# Reading an antibody interface with caspase-10

Target, from caspase-10 isoform X2: MSSRNQSWIFGPEDNGREKLRRRLLSIDSNLGDLEVQKLKFLCRDFVPHKKLEKASSALDIFDHLINEELLSEEDTFLLAELLYIMKQNSLLRHLGYTKEQVKGLLPTRKQVSPFRL

Starting antibody Fv: VH: DVQLQESGPSLVKPSQTLSLTCSVTGDSRKVRRLSWIRKFPGNRLEYMGFVTKSGVTLYNPSLKSRISITRDTSKNQYYLDLNSVTTEDTATYYCANGLLDYWGQGTLVTVSA VL: DIVLTQSPATLSVTPGNSVSLSCRASQSIFNNLHWYQQKSHESPRLLIKYASESVSGIPSRFSGSGSGTDFTLSINSVETEDFGMYFCQQRIGLLSTFGGGTKLEIK

Computed backbone of the complex, before any changes:
Amino acid sequence: MSSRNQSWIFGPEDNGREKLRRRLLSIDSNLGDLEVQKLKFLCRDFVPHKKLEKASSALDIFDHLINEELLSEEDTFLLAELLYIMKQNSLLRHLGYTKEQVKGLLPTRKQVSPFRL
Amino acid sequence: DVQLQESGPSLVKPSQTLSLTCSVTGDSRKVRRLSWIRKFPGNRLEYMGFVTKSGVTLYNPSLKSRISITRDTSKNQYYLDLNSVTTEDTATYYCANGLLDYWGQGTLVTVSA
Amino acid sequence: DIVLTQSPATLSVTPGNSVSLSCRASQSIFNNLHWYQQKSHESPRLLIKYASESVSGIPSRFSGSGSGTDFTLSINSVETEDFGMYFCQQRIGLLSTFGGGTKLEIK
């Protein structure tokens, strides 16, 4: 079948951690300056202000989320939710979600939480 | 390898604050965020919340303003404070990493007059 | 809130026989379901992650299946060391919930 994975700059092999990072690169490459500013706004509760000020790309934000284990190969739903909120539904496929899956997984409760946007 | 160990009082009176410490030794890099979980009599587990290295917290809504999870980076210690306890807060309290694959041994806290 | 319902509450089995434990989610969590074992006086131990992925150091007699809302933990040829509590857990987002548990006991 197709060897699509071999076109990636970092190699074709899909193991969990390398797969996540390569998918994050693909997501970042599709986020322009406006989208990065939206991401910074949404991440004010997850990323210290100093790090947000320094961030020049989505990768800077993703790296902080990974380092804090707010994003990992085992749990990518925070990023999927952020992309859904930003109306970047076509990018969800890089995390293995569809728009409908993310919508269905969002809680329907009307509870206020400092973590939820 | 990494080790987590809970410490604190085993008996707390109603209306007081339950305060526990989790000490992390060994390869502390494996604990990127620290979680607290409790197990009630009758074997029900409840995830209480976490704190990250940078101080970001998330708390179970059922505990709302009663819970505070903090850390002291200079001591590799993490703290749980649960205010205004009742006998319903009697449980074994565990600390664990964020992915819940490293757990402390647990400490039983009884809330009674 | 995602609620996880485990059944049965107690399961009695003769060592050597096989068993299946059920976990049902109140809404789809597709494969984000994890299984833990807790023996008396011990901390929980992760057995299966993401519904069916094996965990290093866990005996191969433990396996998981399911997706969406219905999940199963299977233990082939139960050994005496397997008796204890079994919990399912979901991690959608960062706030976990656990099922009520199944006690596996000797018949």

The site spans helices and loops of the target. It mixes acidic residues (E68, E69, E74, D75, E81) with hydrophobic ones (F46, L70, F77, L78, L105, F115).

Antibody residues are marked heavy-chain or light-chain and numbered sequentially along each chain. Each round modifies the current lead, initially the starting Fv. All structures and outcomes here are computed predictions, and none has been checked by experiment.

## 1. Heavy-chain S54N

What happens when asparagine replaces this CDR-H2 serine?

Predicted binding is greatly reduced. The serine hydrogen-bonds to target E68 through both its backbone and its hydroxyl. The variant cannot be placed reliably on the target, perhaps because the longer amide does not fit that close arrangement.

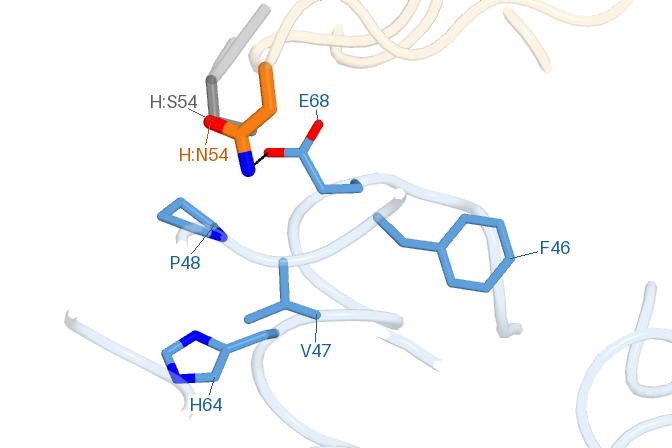
Heavy-chain S54N, with the old side chain gray, the new one orange, and target F46, P48, H64 and E68 blue. Only one of the repeated predictions is pictured each time, with dashes for its possible hydrogen bonds; the description keeps to bonds found in a majority of the models.

## 2. Heavy-chain S54F, light-chain R91L

How does the Fv fare with two hydrophobic replacements?

It underperforms badly in silico, with no dependable pose. Phenylalanine is bulky and has no hydroxyl to offer target E68. Light-chain R91 only grazes target E74 and D75, so losing the serine is the likelier cause, though neither change is isolated.

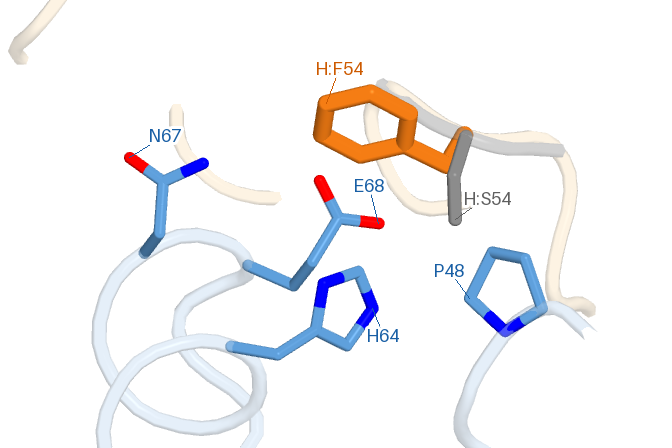
Heavy-chain S54F, overlaid on the earlier pose near target P48, H64, N67 and E68.

## 3. Heavy-chain V56I

Does one extra carbon matter here?

Computed binding goes down. The valine rests against target F46, and isoleucine may be too large for that spot, but the variant's placement is too uncertain to tell.

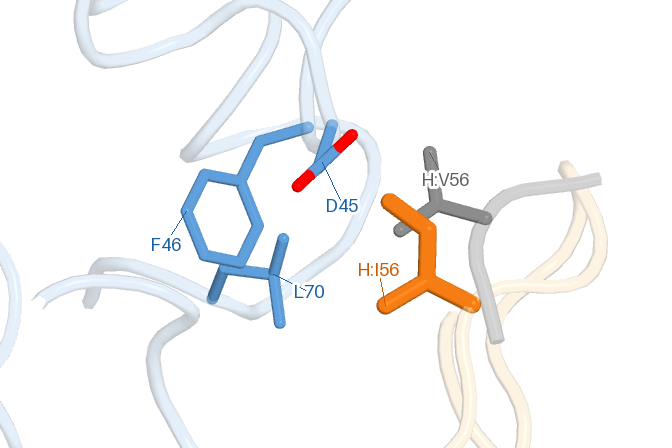
Heavy-chain V56I beside target D45, F46 and L70.

## 4. Heavy-chain R32S and R33N

What follows when two CDR-H1 arginines become small and neutral?

The modelled interaction gets much weaker, leaving no trustworthy pose. Both arginines lie against target E69. Heavy-chain R33 forms a salt bridge with it and hydrogen-bonds to its backbone, while heavy-chain R32 bonds to the backbone of target I66. The replacements probably lack the reach and charge for this acidic patch.

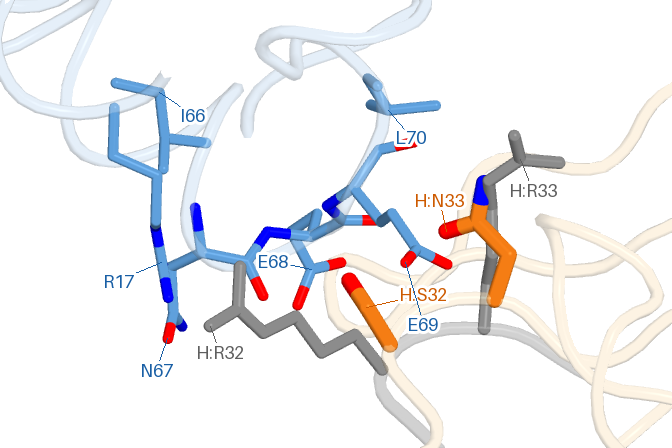
Heavy-chain R32S and R33N, overlaid on the earlier pose near target R17, I66 and E69.

## 5. Heavy-chain S54R

What does arginine do in place of this serine?

Computed binding drops sharply. A positive charge might seem to suit target E68, yet no convincing complex emerges. Fitting the serine's short hydrogen bonds appears to matter more than matching charge.

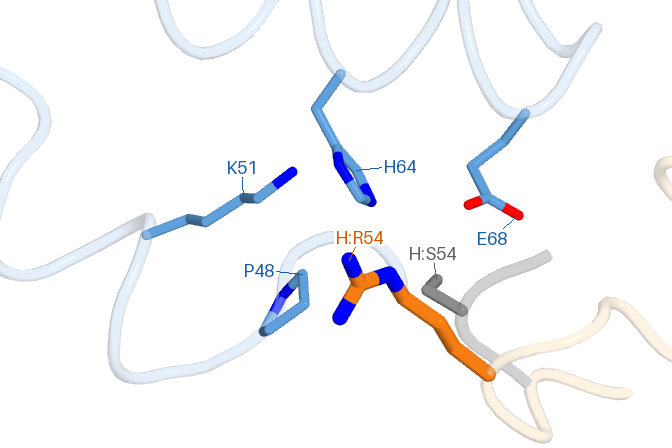
Heavy-chain S54R with target P48, K51, H64 and E68.

## 6. Heavy-chain S54R, light-chain S28V

What if the same arginine comes with a valine in CDR-L1?

Predicted binding is again greatly reduced, and the pose is unresolved. Light-chain S28 merely brushes target L105, and round 5 shows that the arginine alone can produce such a loss.

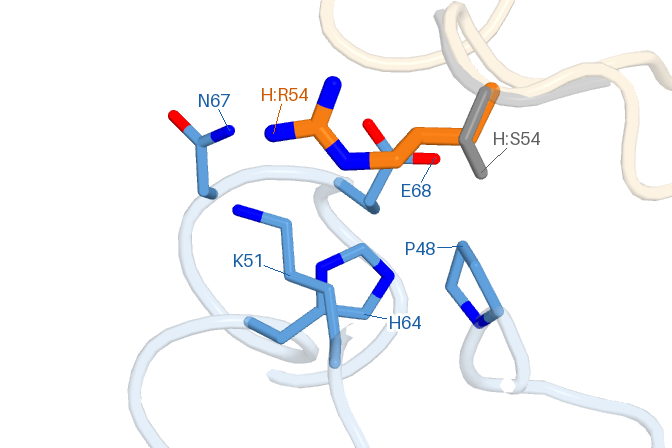
Heavy-chain S54R, overlaid on the earlier pose near target P48, K51, N67 and E68.

## 7. Heavy-chain K53P and L99Q

How do a proline in CDR-H2 and a glutamine in CDR-H3 perform?

The pair outperforms the starting Fv in silico and becomes the current lead. The lysine hardly reaches target N67 and E68, whereas proline sits against E68 and may stiffen the loop. Glutamine trades leucine's packing against target E69 for light contact with E69, S72 and E74, a polar neighbourhood that plausibly suits it.

Meanwhile, the backbone of heavy-chain R33 gains a hydrogen bond to target E69, and heavy-chain R32 is no longer close to the like-charged target R17. Neither replacement can be credited alone.

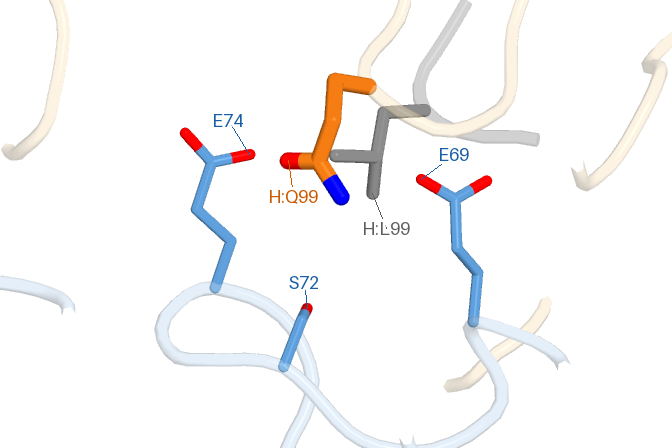
Heavy-chain L99Q near target E69, S72 and E74.

## 8. Heavy-chain F50W and S54N

How does the new lead respond to tryptophan and asparagine in CDR-H2?

The modelled interaction gets far weaker, with no reliable placement. Heavy-chain F50 lies against target L70, where tryptophan might crowd, but the asparagine could explain the loss by itself, as in round 1.

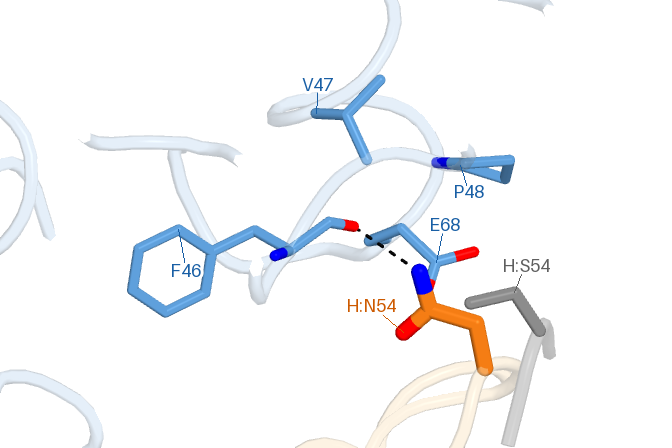
Heavy-chain S54N with target F46, V47, P48 and E68.

## 9. Heavy-chain R32K, light-chain F30Y

What comes of two conservative replacements?

Predicted binding is essentially unchanged, so the current lead stays. Lysine keeps contact with target E69 but not N67, and tyrosine keeps target Q101 but not Y97. Light-chain Q27 loses target L105, while light-chain I92 gains packing and a backbone hydrogen bond with target R109. These shifts may cancel out.

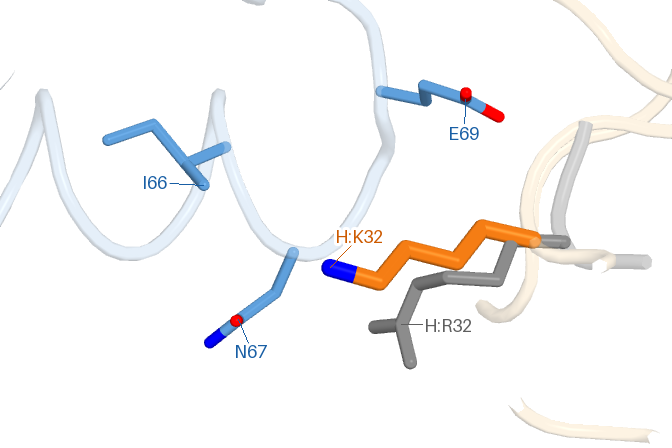
Heavy-chain R32K beside target I66, N67 and E69.

## 10. Heavy-chain T52H

Can histidine stand in for this threonine?

Computed binding goes down steeply. The threonine hydrogen-bonds to target E68 and nestles against E68 and L70. The variant has no credible pose, suggesting that the ring is too large for this space.

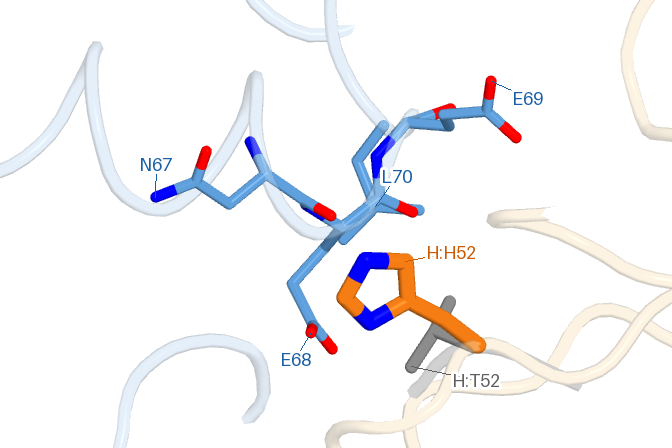
Heavy-chain T52H, overlaid on the earlier pose near target N67, E68, E69 and L70.

## 11. Light-chain G93D

What happens when this CDR-L3 glycine becomes aspartate?

The variant underperforms the current lead in silico. Glycine only skims target D75 and F77. Aspartate reaches target R109, but neighbouring light-chain I92 loses its contact with target F77. That loss, or an acid placed near target D75, may be responsible.

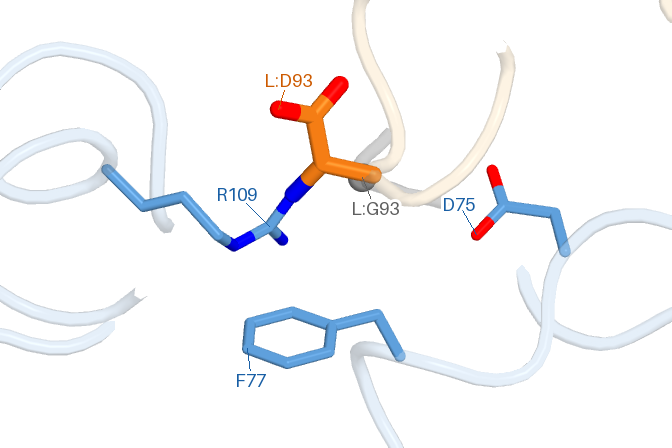
Light-chain G93D with target D75, F77 and R109.

## 12. Heavy-chain V56A, light-chain L95F

What results from shrinking one side chain and enlarging another?

Predicted binding is improved, and both replacements carry forward. Alanine still touches target F46, and heavy-chain F50 and L58 now meet target F115, although light-chain Y50 loses its hydrogen bond to the backbone of target E74.

Neither residue at light-chain 95 contacts the target consistently, so any effect there is probably indirect. Alanine may let CDR-H2 settle closer, which fits round 3, but its share is not isolated.

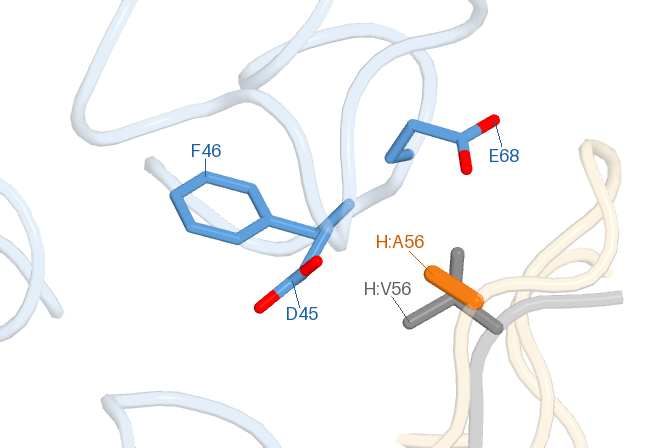
Heavy-chain V56A near target D45, F46 and E68.

## 13. Heavy-chain S54D, light-chain F95L

What if the serine becomes aspartate while light-chain 95 returns to leucine?

The modelled interaction gets weaker. Aspartate keeps the contact with target P48 and the backbone hydrogen bond to target E68, and adds a salt bridge to target K51. However, it replaces the hydroxyl's bond to E68 with a like charge nearby, which probably outweighs that gain. The reversion may also contribute, though that position still has no steady contact.

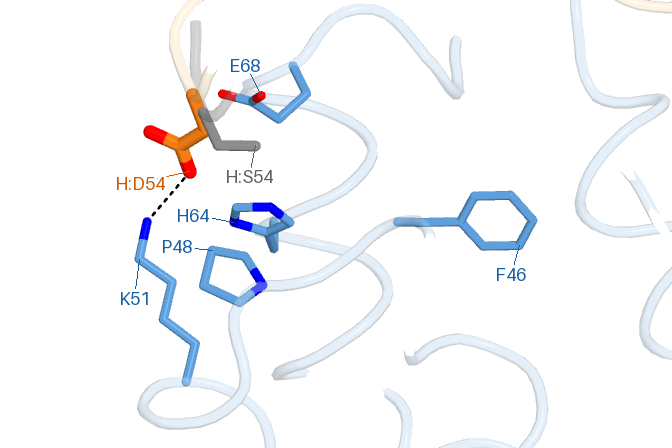
Heavy-chain S54D among target F46, P48, K51, H64 and E68.

## 14. Heavy-chain R32Q, light-chain Y50L

How does removing a charge and an aromatic ring play out?

Computed binding holds about level, and neither replacement is kept. Glutamine gives up target N67 but stays against target E69, bonding to it through its own backbone. Leucine touches target E74 as tyrosine does.

Elsewhere, light-chain K49 gains a salt bridge to target E74, and heavy-chain Q99 a hydrogen bond to target S72. Losses seem to offset these: heavy-chain R33's backbone bond to target E69, heavy-chain A56's contact with target F46, and light-chain F30's with target L105.

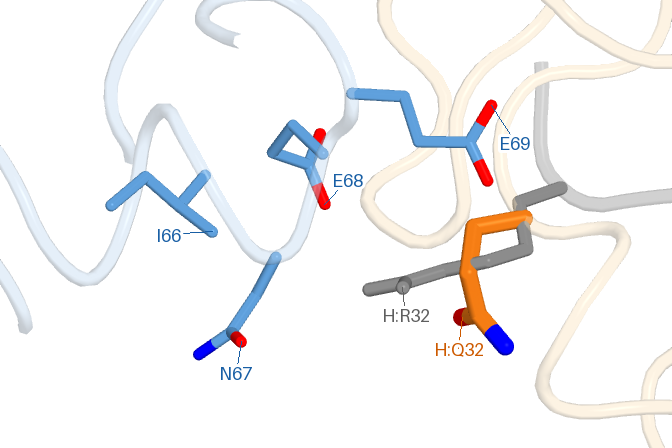
Heavy-chain R32Q beside target I66, N67, E68 and E69.

## 15. Light-chain G93R

What happens when the CDR-L3 glycine becomes arginine?

Computed binding goes up, making this the current lead. Where glycine scarcely meets target F77, arginine lies along target F77 and P107 and forms a salt bridge with target E81. Its long stem and positive tip appear to suit a hydrophobic patch edged by acid, which also fits the aspartate result in round 11.

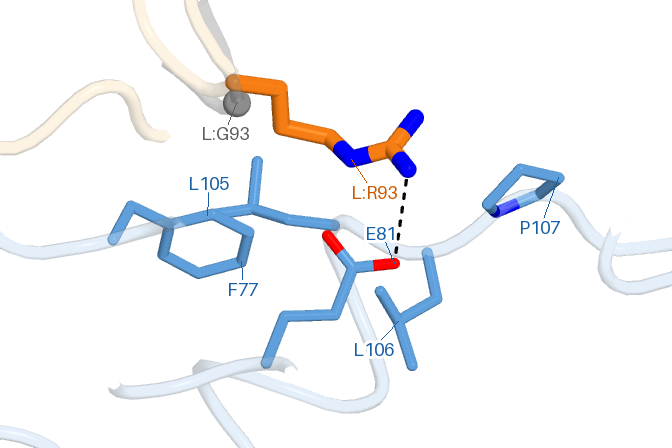
Light-chain G93R with target F77, E81, L105 and P107.

## 16. Light-chain S28D

What does a negative charge do at this CDR-L1 position?

Predicted binding is about the same, and the replacement is not adopted. Serine and aspartate alike only graze target L105, so the position seems peripheral.

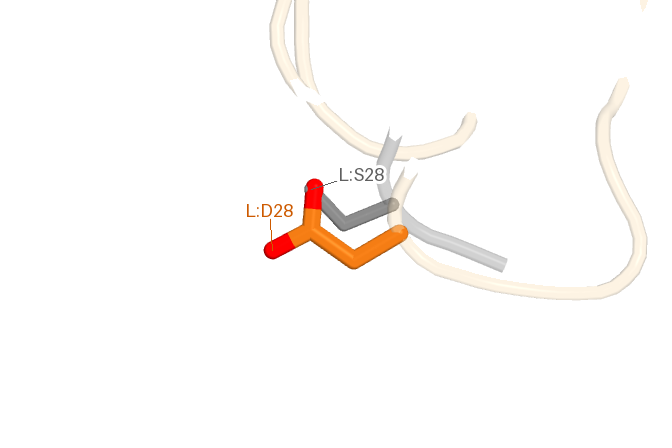
Light-chain S28D, with no target residue near enough to draw.

## What this target wants from a binder

The best design comes from round 15 and far outperforms the starting Fv in silico. It carries heavy-chain K53P, V56A and L99Q with light-chain G93R and L95F.

Final sequence: VH: DVQLQESGPSLVKPSQTLSLTCSVTGDSRKVRRLSWIRKFPGNRLEYMGFVTPSGATLYNPSLKSRISITRDTSKNQYYLDLNSVTTEDTATYYCANGQLDYWGQGTLVTVSA VL: DIVLTQSPATLSVTPGNSVSLSCRASQSIFNNLHWYQQKSHESPRLLIKYASESVSGIPSRFSGSGSGTDFTLSINSVETEDFGMYFCQQRIRLFSTFGGGTKLEIK

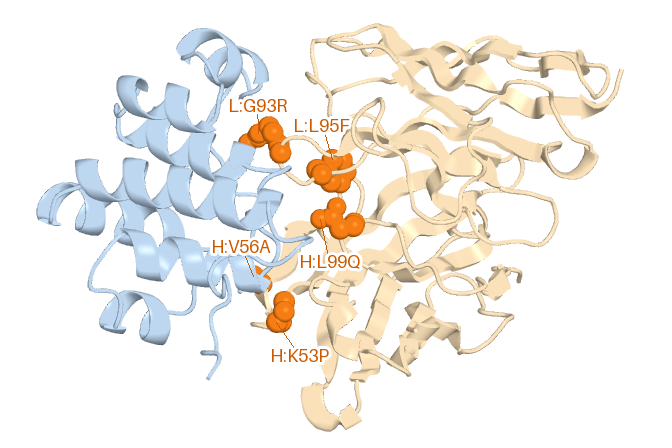
The final complex, with the target pale blue, the antibody pale orange and side chains that differ from the start as orange spheres.

The predictions favor small hydroxyl side chains at heavy-chain 52 and 54, hydrogen-bonded to target E68, with proline between them. Heavy-chain R32 and R33 cover target E69. Lysine or glutamine appears tolerable at heavy-chain 32, though each is tested only alongside another change.

Hydrophobic contacts carry much of the remaining modelled interface. Heavy-chain F50 and light-chain L94 meet target L70 and F115, heavy-chain L58 also meets F115, and the small heavy-chain A56 touches target F46. Light-chain F30 and I92 lie against target L105. At light-chain 93, the predictions favor arginine, which spans target F77 and E81.

They argue against larger or charged residues at heavy-chain 54, histidine at heavy-chain 52, extra bulk at heavy-chain 56, aspartate at light-chain 93, and making both CDR-H1 arginines short and neutral.